# Reading a nanobody interface with a helix-turn-helix protein

The starting design is a 122-residue nanobody that sits against a mostly helical surface of a helix-turn-helix domain protein from Cyanophyceae, using its three CDR loops and part of its framework. Every structure here is predicted, and every binding outcome is computed from those structures rather than measured.

Target sequence: MTSKHQISRSNENIFADLGFSAEEAEVLRIRADLMLSLRHLIEVHHWSIGQAAQQFKTSESQIGDLINGEIEQFSIERLVSMLTNAGMKVRVEVLPTDT

Starting nanobody: QVQLQESGGGLVQPGGSLRLSCAASGYIEDFILLNWVRQAPGEGREWVSGITASGGRTYYADSVKGRFTIARDNVKNTLYLLMDSLKSDDTAVYYCARLRLDVRRLELQAYWGQGTQVTVSS

Backbone model:
């Protein structure tokens, strides 16, 4: 079972708090959540950079970008691919806003 | 534990320049994005510019692109915003904000400074 952080009931979006547009803030939030999941896998398995690159089927440079939080270096599609390569499934849930 | 303090605001004429600084103190780890955000009177927050914690990439809102430059000094643990060609609608309180990925808690956190006033008056 994937991390419980794949599902959120909160409408809070930290990128909206930073003043990004609603559209931009939602895309950034999704990227950040997926990046957190990838970093969590590295931590719980105690992977080195080389091991993480192997598991995610990506370069060590990309693992460095992931660790450094280079959010604009990753598309949602790329992040999903990395999670899938590591044996995870991604579930998407669409929720209405409070308005 | 982390404290951010902006400085360098002031009164300037249209077309003028300012340099804002944001000094960080305290223990800092796992920050991913360092940001400038502004808020004009009676308005919501507007993201202005960001730089990755590694210093590899800079980002700008369309409203400031070409006029503002974000930079950082890792030795001094200081974030800068160089503002050129200032316009009256740049008048706002400017905040620095640092975004952290907390891998153990699986959450994002933002740390905010107190703000510095920039006033551009004709």
């Amino acid at each position: 079972m994937t991390s419980k952080h794949q599902i959120s009931r909160s409408n809070e979006n930290i990128f909206a708090d930073l003043g990004f547009s609603a559209e931009e803030a939602e895309v950034l939030r999704i990227r950040a959540d997926l990046m957190l999941s990838l970093r969590h896998l590295i931590e719980v398995h105690h992977w080195s950079i080389g091991q993480a690159a192997q598991q995610f089927k990506t370069s060590e440079s990309q693992i460095g970008d992931l660790i450094n939080g280079e959010i604009e270096q990753f598309s949602i599609e790329r992040l999903v691919s990395m999670l899938t390569n590591a044996g995870m499934k991604v579930r998407v849930e669409v929720l209405p806003t409070d308005t | 534990q982390v404290q951010l303090q902006e400085s360098g605001g002031g009164l300037v004429q249209p077309g003028g320049s300012l340099r804002l600084s944001c000094a960080a103190s305290g223990y800092i780890e796992d920050f991913i994005l360092l940001n400038w955000v502004r808020q004009a009177p009676g308005e919501g927050r507007e993201w202005v510019s960001g730089i990755t914690a590694s210093g590899g990439r800079t980002y700008y809102a369309d409203s400031v692109k070409g006029r503002f430059t974000i930079a950082r000094d890792n030795v001094k643990n200081t974030l800068y915003l160089l503002m050129d060609s200032l316009k009256s609608d740049d008048t706002a309180v400017y905040y620095c904000a640092r975004l952290r990925l907390d891998v153990r808690r699986l959450e994002l956190q933002a740390y905010w400074g107190q703000g510095t006033q920039v006033t551009v008056s004709s």

Residues are numbered sequentially along each chain, without an antibody numbering scheme.

In CDR3, binder L99, L108 and A110 cover a hydrophobic patch around target I14 and F15, while L101, V103 and L106 follow the target helix bearing L36, R39, H40 and E43. Framework V37, R45, W47 and W112 hold the target stretch from D17 to F20. CDR2 meets target N68, E70, E72 and Q73. In CDR1, I32 rests on target G69 and D30 forms a salt bridge with target R39.

Each mutant is built on the running best and compared with it, beginning with this design.

## Q109H

What happens when histidine replaces glutamine at CDR3 position 109?

Prediction: The change is tolerated. Q109 only grazes target I14, whereas H109 lies against target R9. The new contact brings no clear benefit, and the starting design remains the running best.

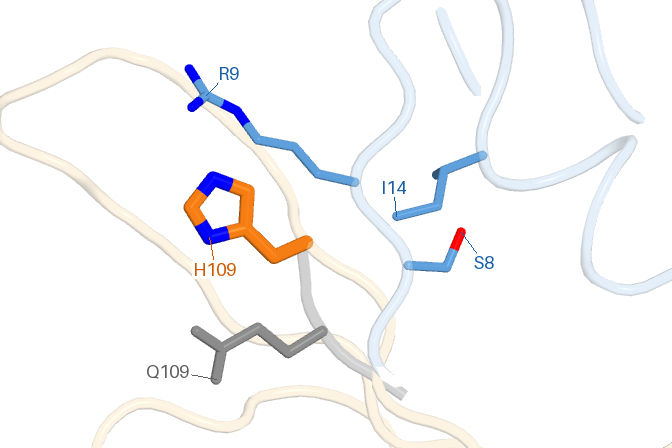
Q109H near target S8, R9 and I14, with the old side chain gray, the new one orange and target residues blue. In every panel, a dashed line is a polar contact in that particular model; the text follows the consensus of the predictions, so the two can differ.

## L106R

How does a charged arginine compare with leucine at CDR3 position 106?

Prediction: The two are about level by the score. Both rest against target H40, so arginine's long carbon stem may stand in for leucine. L106 stays.

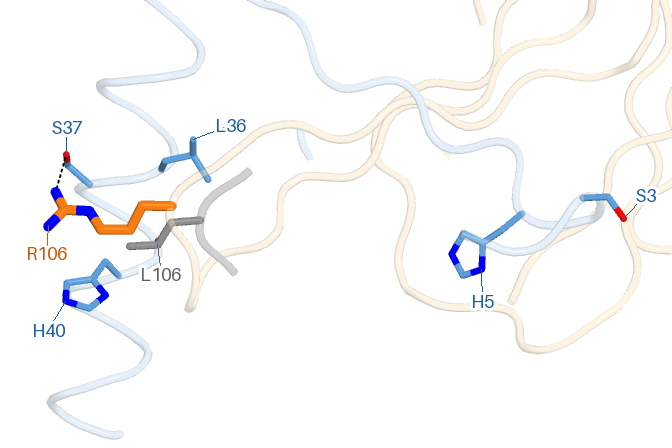
L106R with target L36, S37 and H40.

## V103Y

What does an aromatic ring do in place of V103 in CDR3?

Prediction: Predicted affinity is essentially unchanged. Tyrosine meets target R39 and E43 just as valine does, and binder W112 gains contact with target Q6. The site appears to have room for a ring without rewarding it, and valine is retained.

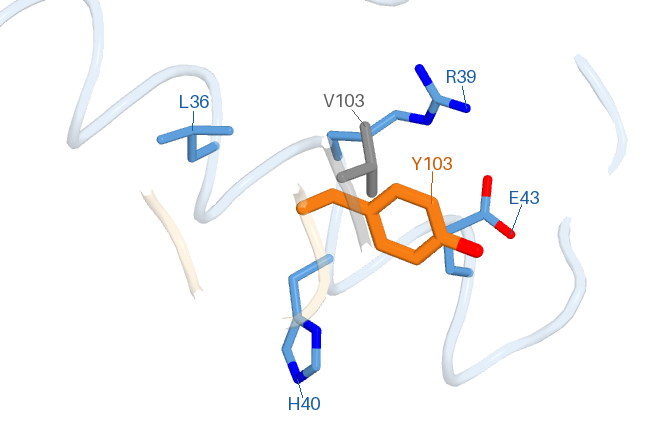
V103Y beside target L36, R39, H40 and E43.

## E107V

Does it matter if the acidic E107 in CDR3 becomes valine?

Prediction: This change is predicted to be tolerated. Either side chain only brushes target L36, which suggests that valine finds little surface to bury. The change is not carried forward.

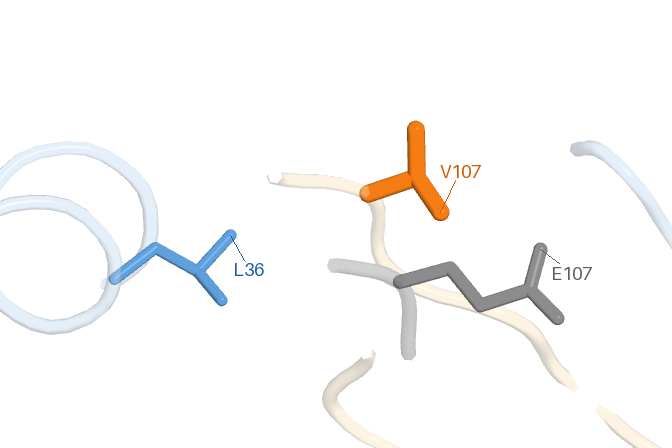
E107V and target L36.

## L99V

What follows from shortening L99 in CDR3 to valine?

Prediction: The mutant ties with the running best by the score. Valine still reaches target I14 and F15. Nearby, binder V103 gains contact with target L36 while binder L108 loses target F15. A smaller aliphatic residue seems adequate, but L99 stays.

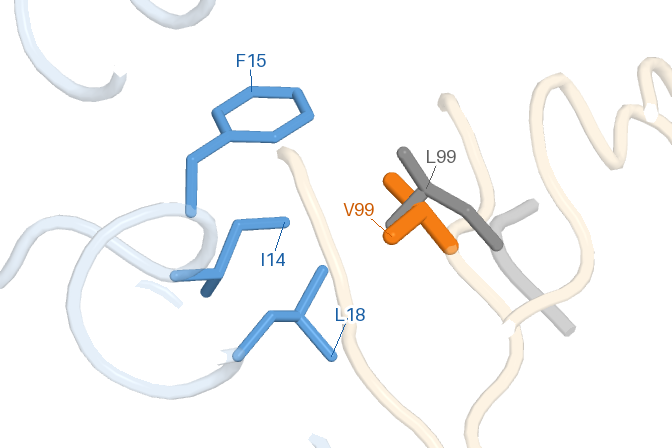
L99V facing target I14, F15 and L18.

## R104Y

How does tyrosine fare in place of R104 in CDR3?

Prediction: Modelled binding holds steady. Arginine has only a glancing contact with target E43, while tyrosine lies against it and makes a hydrogen bond. That bond may do little more than replace bonds to water. The starting design is still the running best.

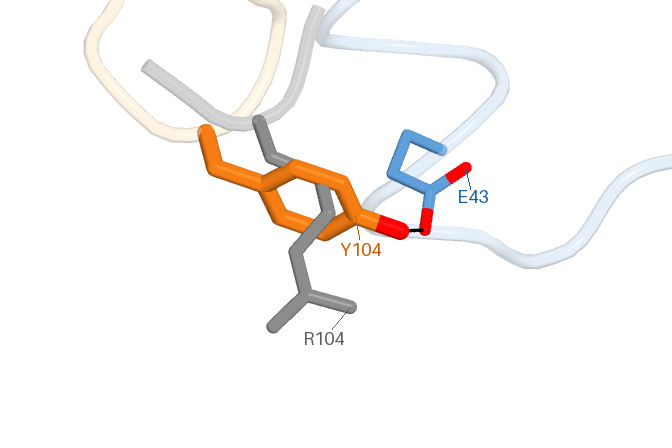
R104Y next to target E43.

## G56M, L101V and L108E

What is the combined effect of G56M in CDR2 with L101V and L108E in CDR3?

Prediction: The combination is predicted to be severely damaging. The mutant cannot be placed reliably on the target, so its contacts are unknown. In the running best, G56 has no consistent partner, L101 touches target L36, and L108 nestles against target I14, F15 and A32.

Burying glutamate's charge in that hydrophobic patch would probably be costly, and shortening residue 101 could remove packing. The comparison cannot assign blame among the three changes, and none is kept.

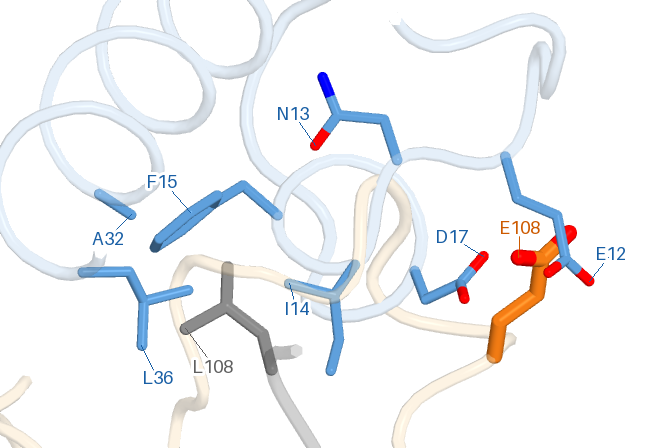
L108E near target I14, F15, A32 and L36, with the mutant laid onto the earlier design's pose.

## T52S

What happens when T52 in CDR2 loses a methyl group to become serine?

Prediction: Predicted affinity increases. Threonine presses against target E70 and hydrogen-bonds to it, whereas serine scarcely reaches it in this model. Elsewhere, binder L101 gains contact with target R39. A smaller residue may let the nanobody settle differently, but the local contacts do not explain the gain. T52S joins the running best.

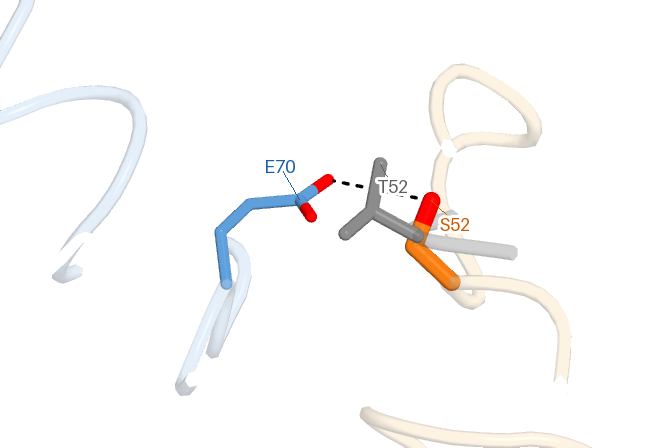
T52S beside target E70.

## L99F

With S52 in place, how does phenylalanine compare with leucine at CDR3 position 99?

Prediction: The mutant is far inferior by the score. Both residues contact target I14, F15 and L18 in this background. Binder V103 gains a backbone hydrogen bond with target H40 and binder L106 reaches target L36, but framework W47 loses its backbone pairing with target G19. The bulky ring may displace neighbouring parts of the interface. Leucine stays.

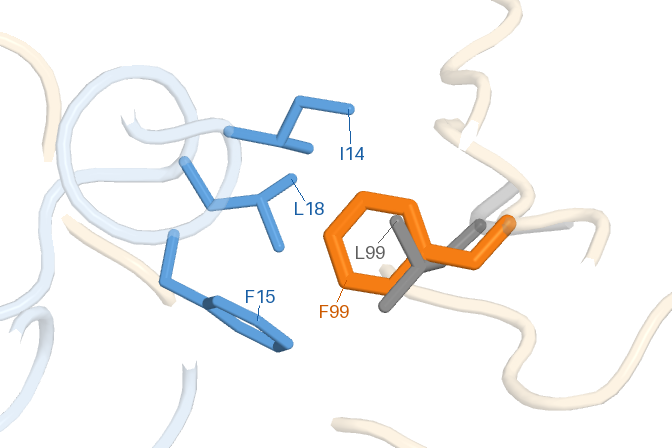
L99F with target I14, F15 and L18.

## L99D

What does aspartate do at the same position?

Prediction: It is predicted to weaken binding greatly. Leucine's partners, target I14, F15 and L18, are all nonpolar, and the mutant yields no dependable bound structure. A likely reason is that aspartate would have to shed water with nothing there to compensate its charge. The change is discarded.

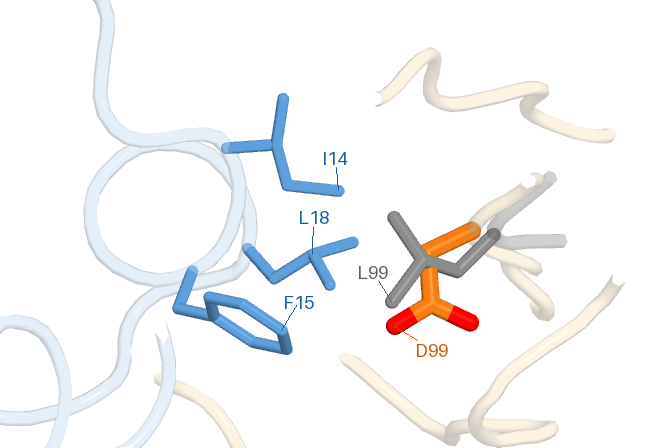
L99D with target I14, F15 and L18.

## G55R

What follows when G55 in CDR2 becomes arginine?

Prediction: The change is predicted to be advantageous. Glycine makes no lasting contact, but arginine lies along target D65 and E70, forming a salt bridge with D65 and a backbone hydrogen bond with E70. Its reach and positive charge plausibly suit this acidic patch.

Binder S54 also switches its hydrogen bond from target E70 to N68. Farther away, binder A110 pairs with the backbone of target S8, and binder L108 loses target A32. The running best now carries T52S and G55R.

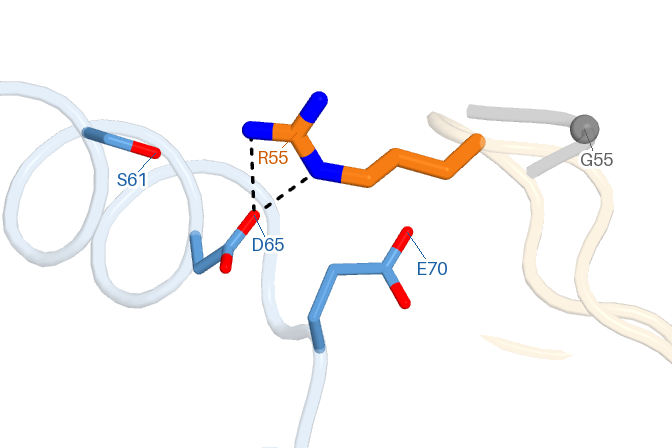
G55R near target S61, D65 and E70.

## E107S

How does a small, neutral serine fare in place of E107 in CDR3?

Prediction: Predicted affinity stays about the same. In the running best, E107 forms a salt bridge with target R9, whereas serine merely skims target L36. Binder A110 and Y111 also lose their contacts with target S8 and I7, respectively. However, binder R105 no longer sits close to the like-charged target R9, which may offset those losses. The change is not kept.

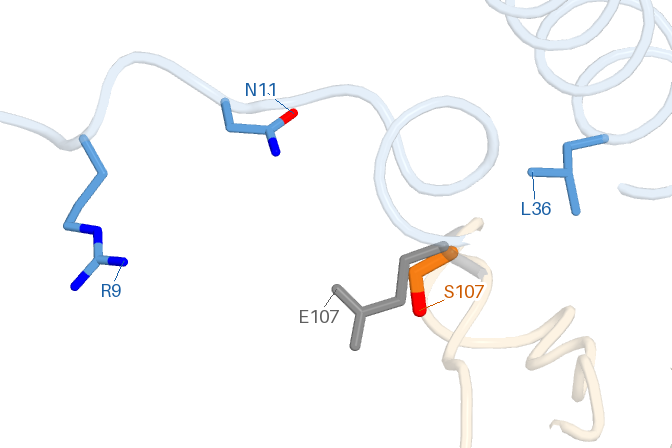
E107S with target R9, N11 and L36.

## L101M, E107R and Q109H

What do L101M, E107R and Q109H, all in CDR3, do together?

Prediction: Together they are predicted to strengthen binding. The nanobody shifts on the target, and M101 keeps leucine's contacts with target L36 and R39 while adding A32 and M35. R107 gives up glutamate's salt bridge with target R9 and only brushes L36. H109 grazes target I14, where glutamine also lightly touches I7, S8 and R9.

Binder V103, L106 and L108 gain contacts with target H40, L36 and A32, respectively. As with E107S, binder A110 and Y111 release target S8 and I7, and binder R105 is no longer near target R9.

Fuller packing along the helix may explain the gain, but no mutant tests L101M or E107R alone, and Q109H alone is neutral in the starting design. All three enter the running best, and the credit belongs to the set.

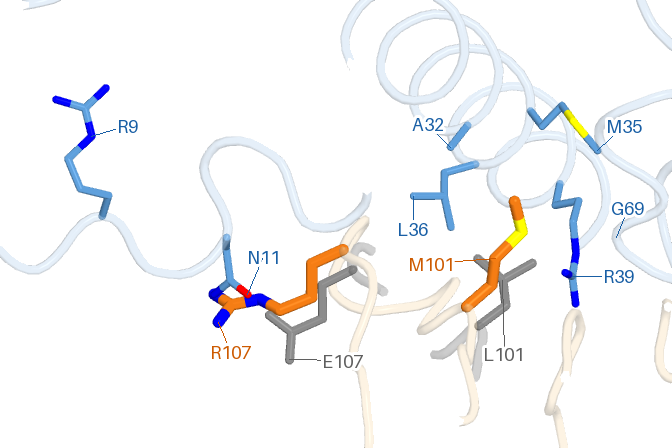
L101M and E107R among target R9, A32, M35, L36 and R39.

## S52N, M101V and H109L

What results from combining S52N in CDR2 with M101V and H109L in CDR3?

Prediction: Predicted affinity decreases. S52 hydrogen-bonds to target E70 in the running best, while asparagine leans on E70 and bonds to the backbone of target N68. V101 barely reaches target L36 and R39 and loses methionine's contacts with A32 and M35. Residue 109 stays peripheral, with leucine skimming target R9 and I14.

The pose shifts, and binder W47, R55 and R57 gain contacts with target L18, N68 and E70, respectively. Meanwhile, R55 loses its backbone hydrogen bond with target E70, and binder L108 loses target A32. Thinner packing on the helix is a plausible cause, though the changes cannot be separated. None is carried forward.

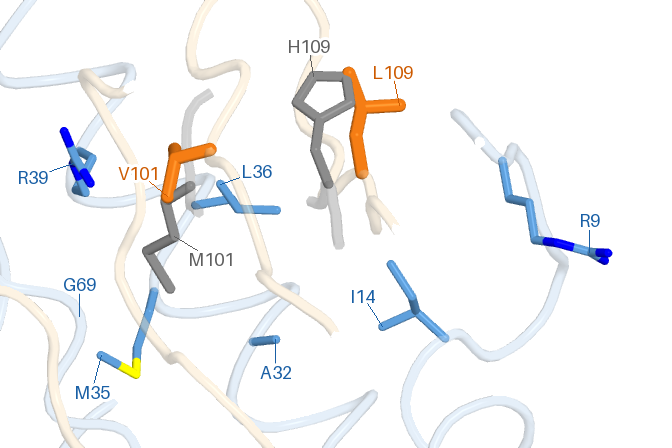
M101V and H109L among target R9, I14, A32, M35, L36 and R39.

## L99F alongside M101, R107 and H109

How does phenylalanine at position 99 fare now that its CDR3 surroundings differ?

Prediction: The mutant is inferior by the score, though less severely than before. F99 keeps leucine's contacts with target I14 and F15 and adds L18. Binder W47 also gains packing against target L18, but binder L108 loses target L36. In both backgrounds the ring comes with a lost contact elsewhere, consistent with crowding. L99 remains.

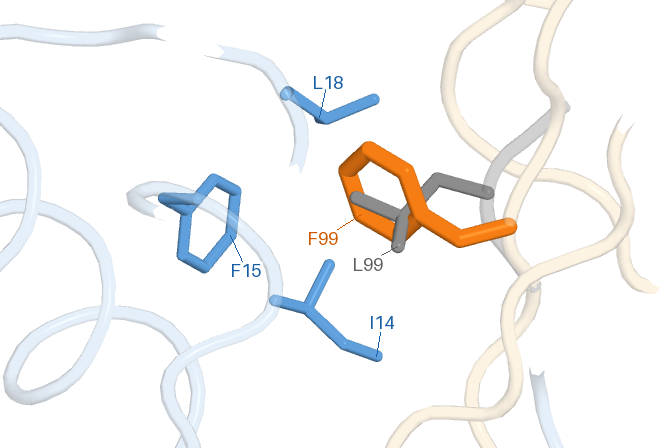
L99F beside target I14, F15 and L18.

## S54I

What happens when isoleucine replaces the polar S54 in CDR2?

Prediction: The change is predicted to be tolerated. Serine both touches and hydrogen-bonds to target N68, while isoleucine keeps only the packing. That hydrogen bond therefore seems dispensable, or is balanced by the larger nonpolar surface. S54 is retained.

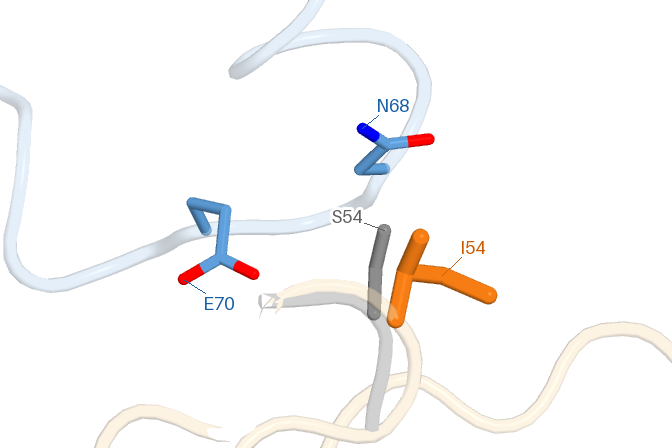
S54I near target N68 and E70.

## The overall best design

The best design of the series carries T52S, G55R, L101M, E107R and Q109H. It is far superior to the starting design by the score, and its interface is predicted with confidence.

Final nanobody: QVQLQESGGGLVQPGGSLRLSCAASGYIEDFILLNWVRQAPGEGREWVSGISASRGRTYYADSVKGRFTIARDNVKNTLYLLMDSLKSDDTAVYYCARLRMDVRRLRLHAYWGQGTQVTVSS

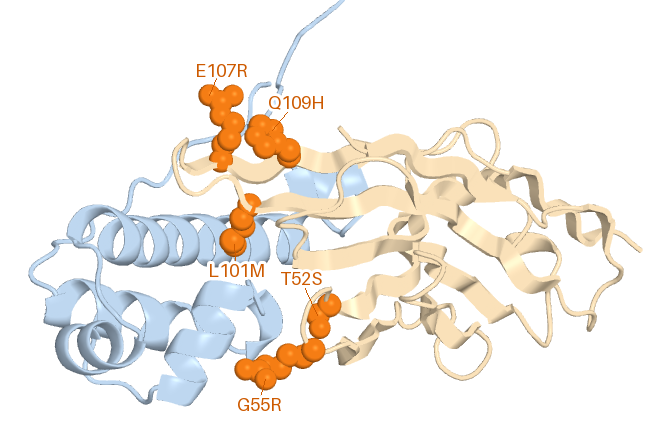
The whole final complex, with the target pale blue, the binder pale orange and side chains that differ from the start as orange spheres.

## What this target wants from a binder

The predictions favor aliphatic side chains over the target's hydrophobic patch at I14, F15 and L18. Binder position 99 suits leucine and tolerates valine, while phenylalanine and aspartate are best avoided. Binder L108 links this patch to target A32 and L36, and the mutant containing glutamate there fares very poorly.

Along the target helix from A32 to E43, the favored design has a long, flexible methionine at 101, supported by V103 and L106. Both mutants with valine at 101 are inferior by the score, although all evidence at this position comes from combined changes.

Facing target D65 and E70, the predictions favor a small serine at 52 and a positive arginine at 55, with binder R57 adding salt bridges in the final model. Framework V37, R45, W47 and W112 hold target D17 to F20 in both the starting and final designs, but no substitutes are tested.

Positions 54, 103, 104, 106, 107 and 109 tolerate the single changes tried, so an extra contact there need not raise predicted affinity. Above all, the predictions favor positive charge at the acidic patch, close packing along the helix, and neither charge nor aromatic bulk at position 99.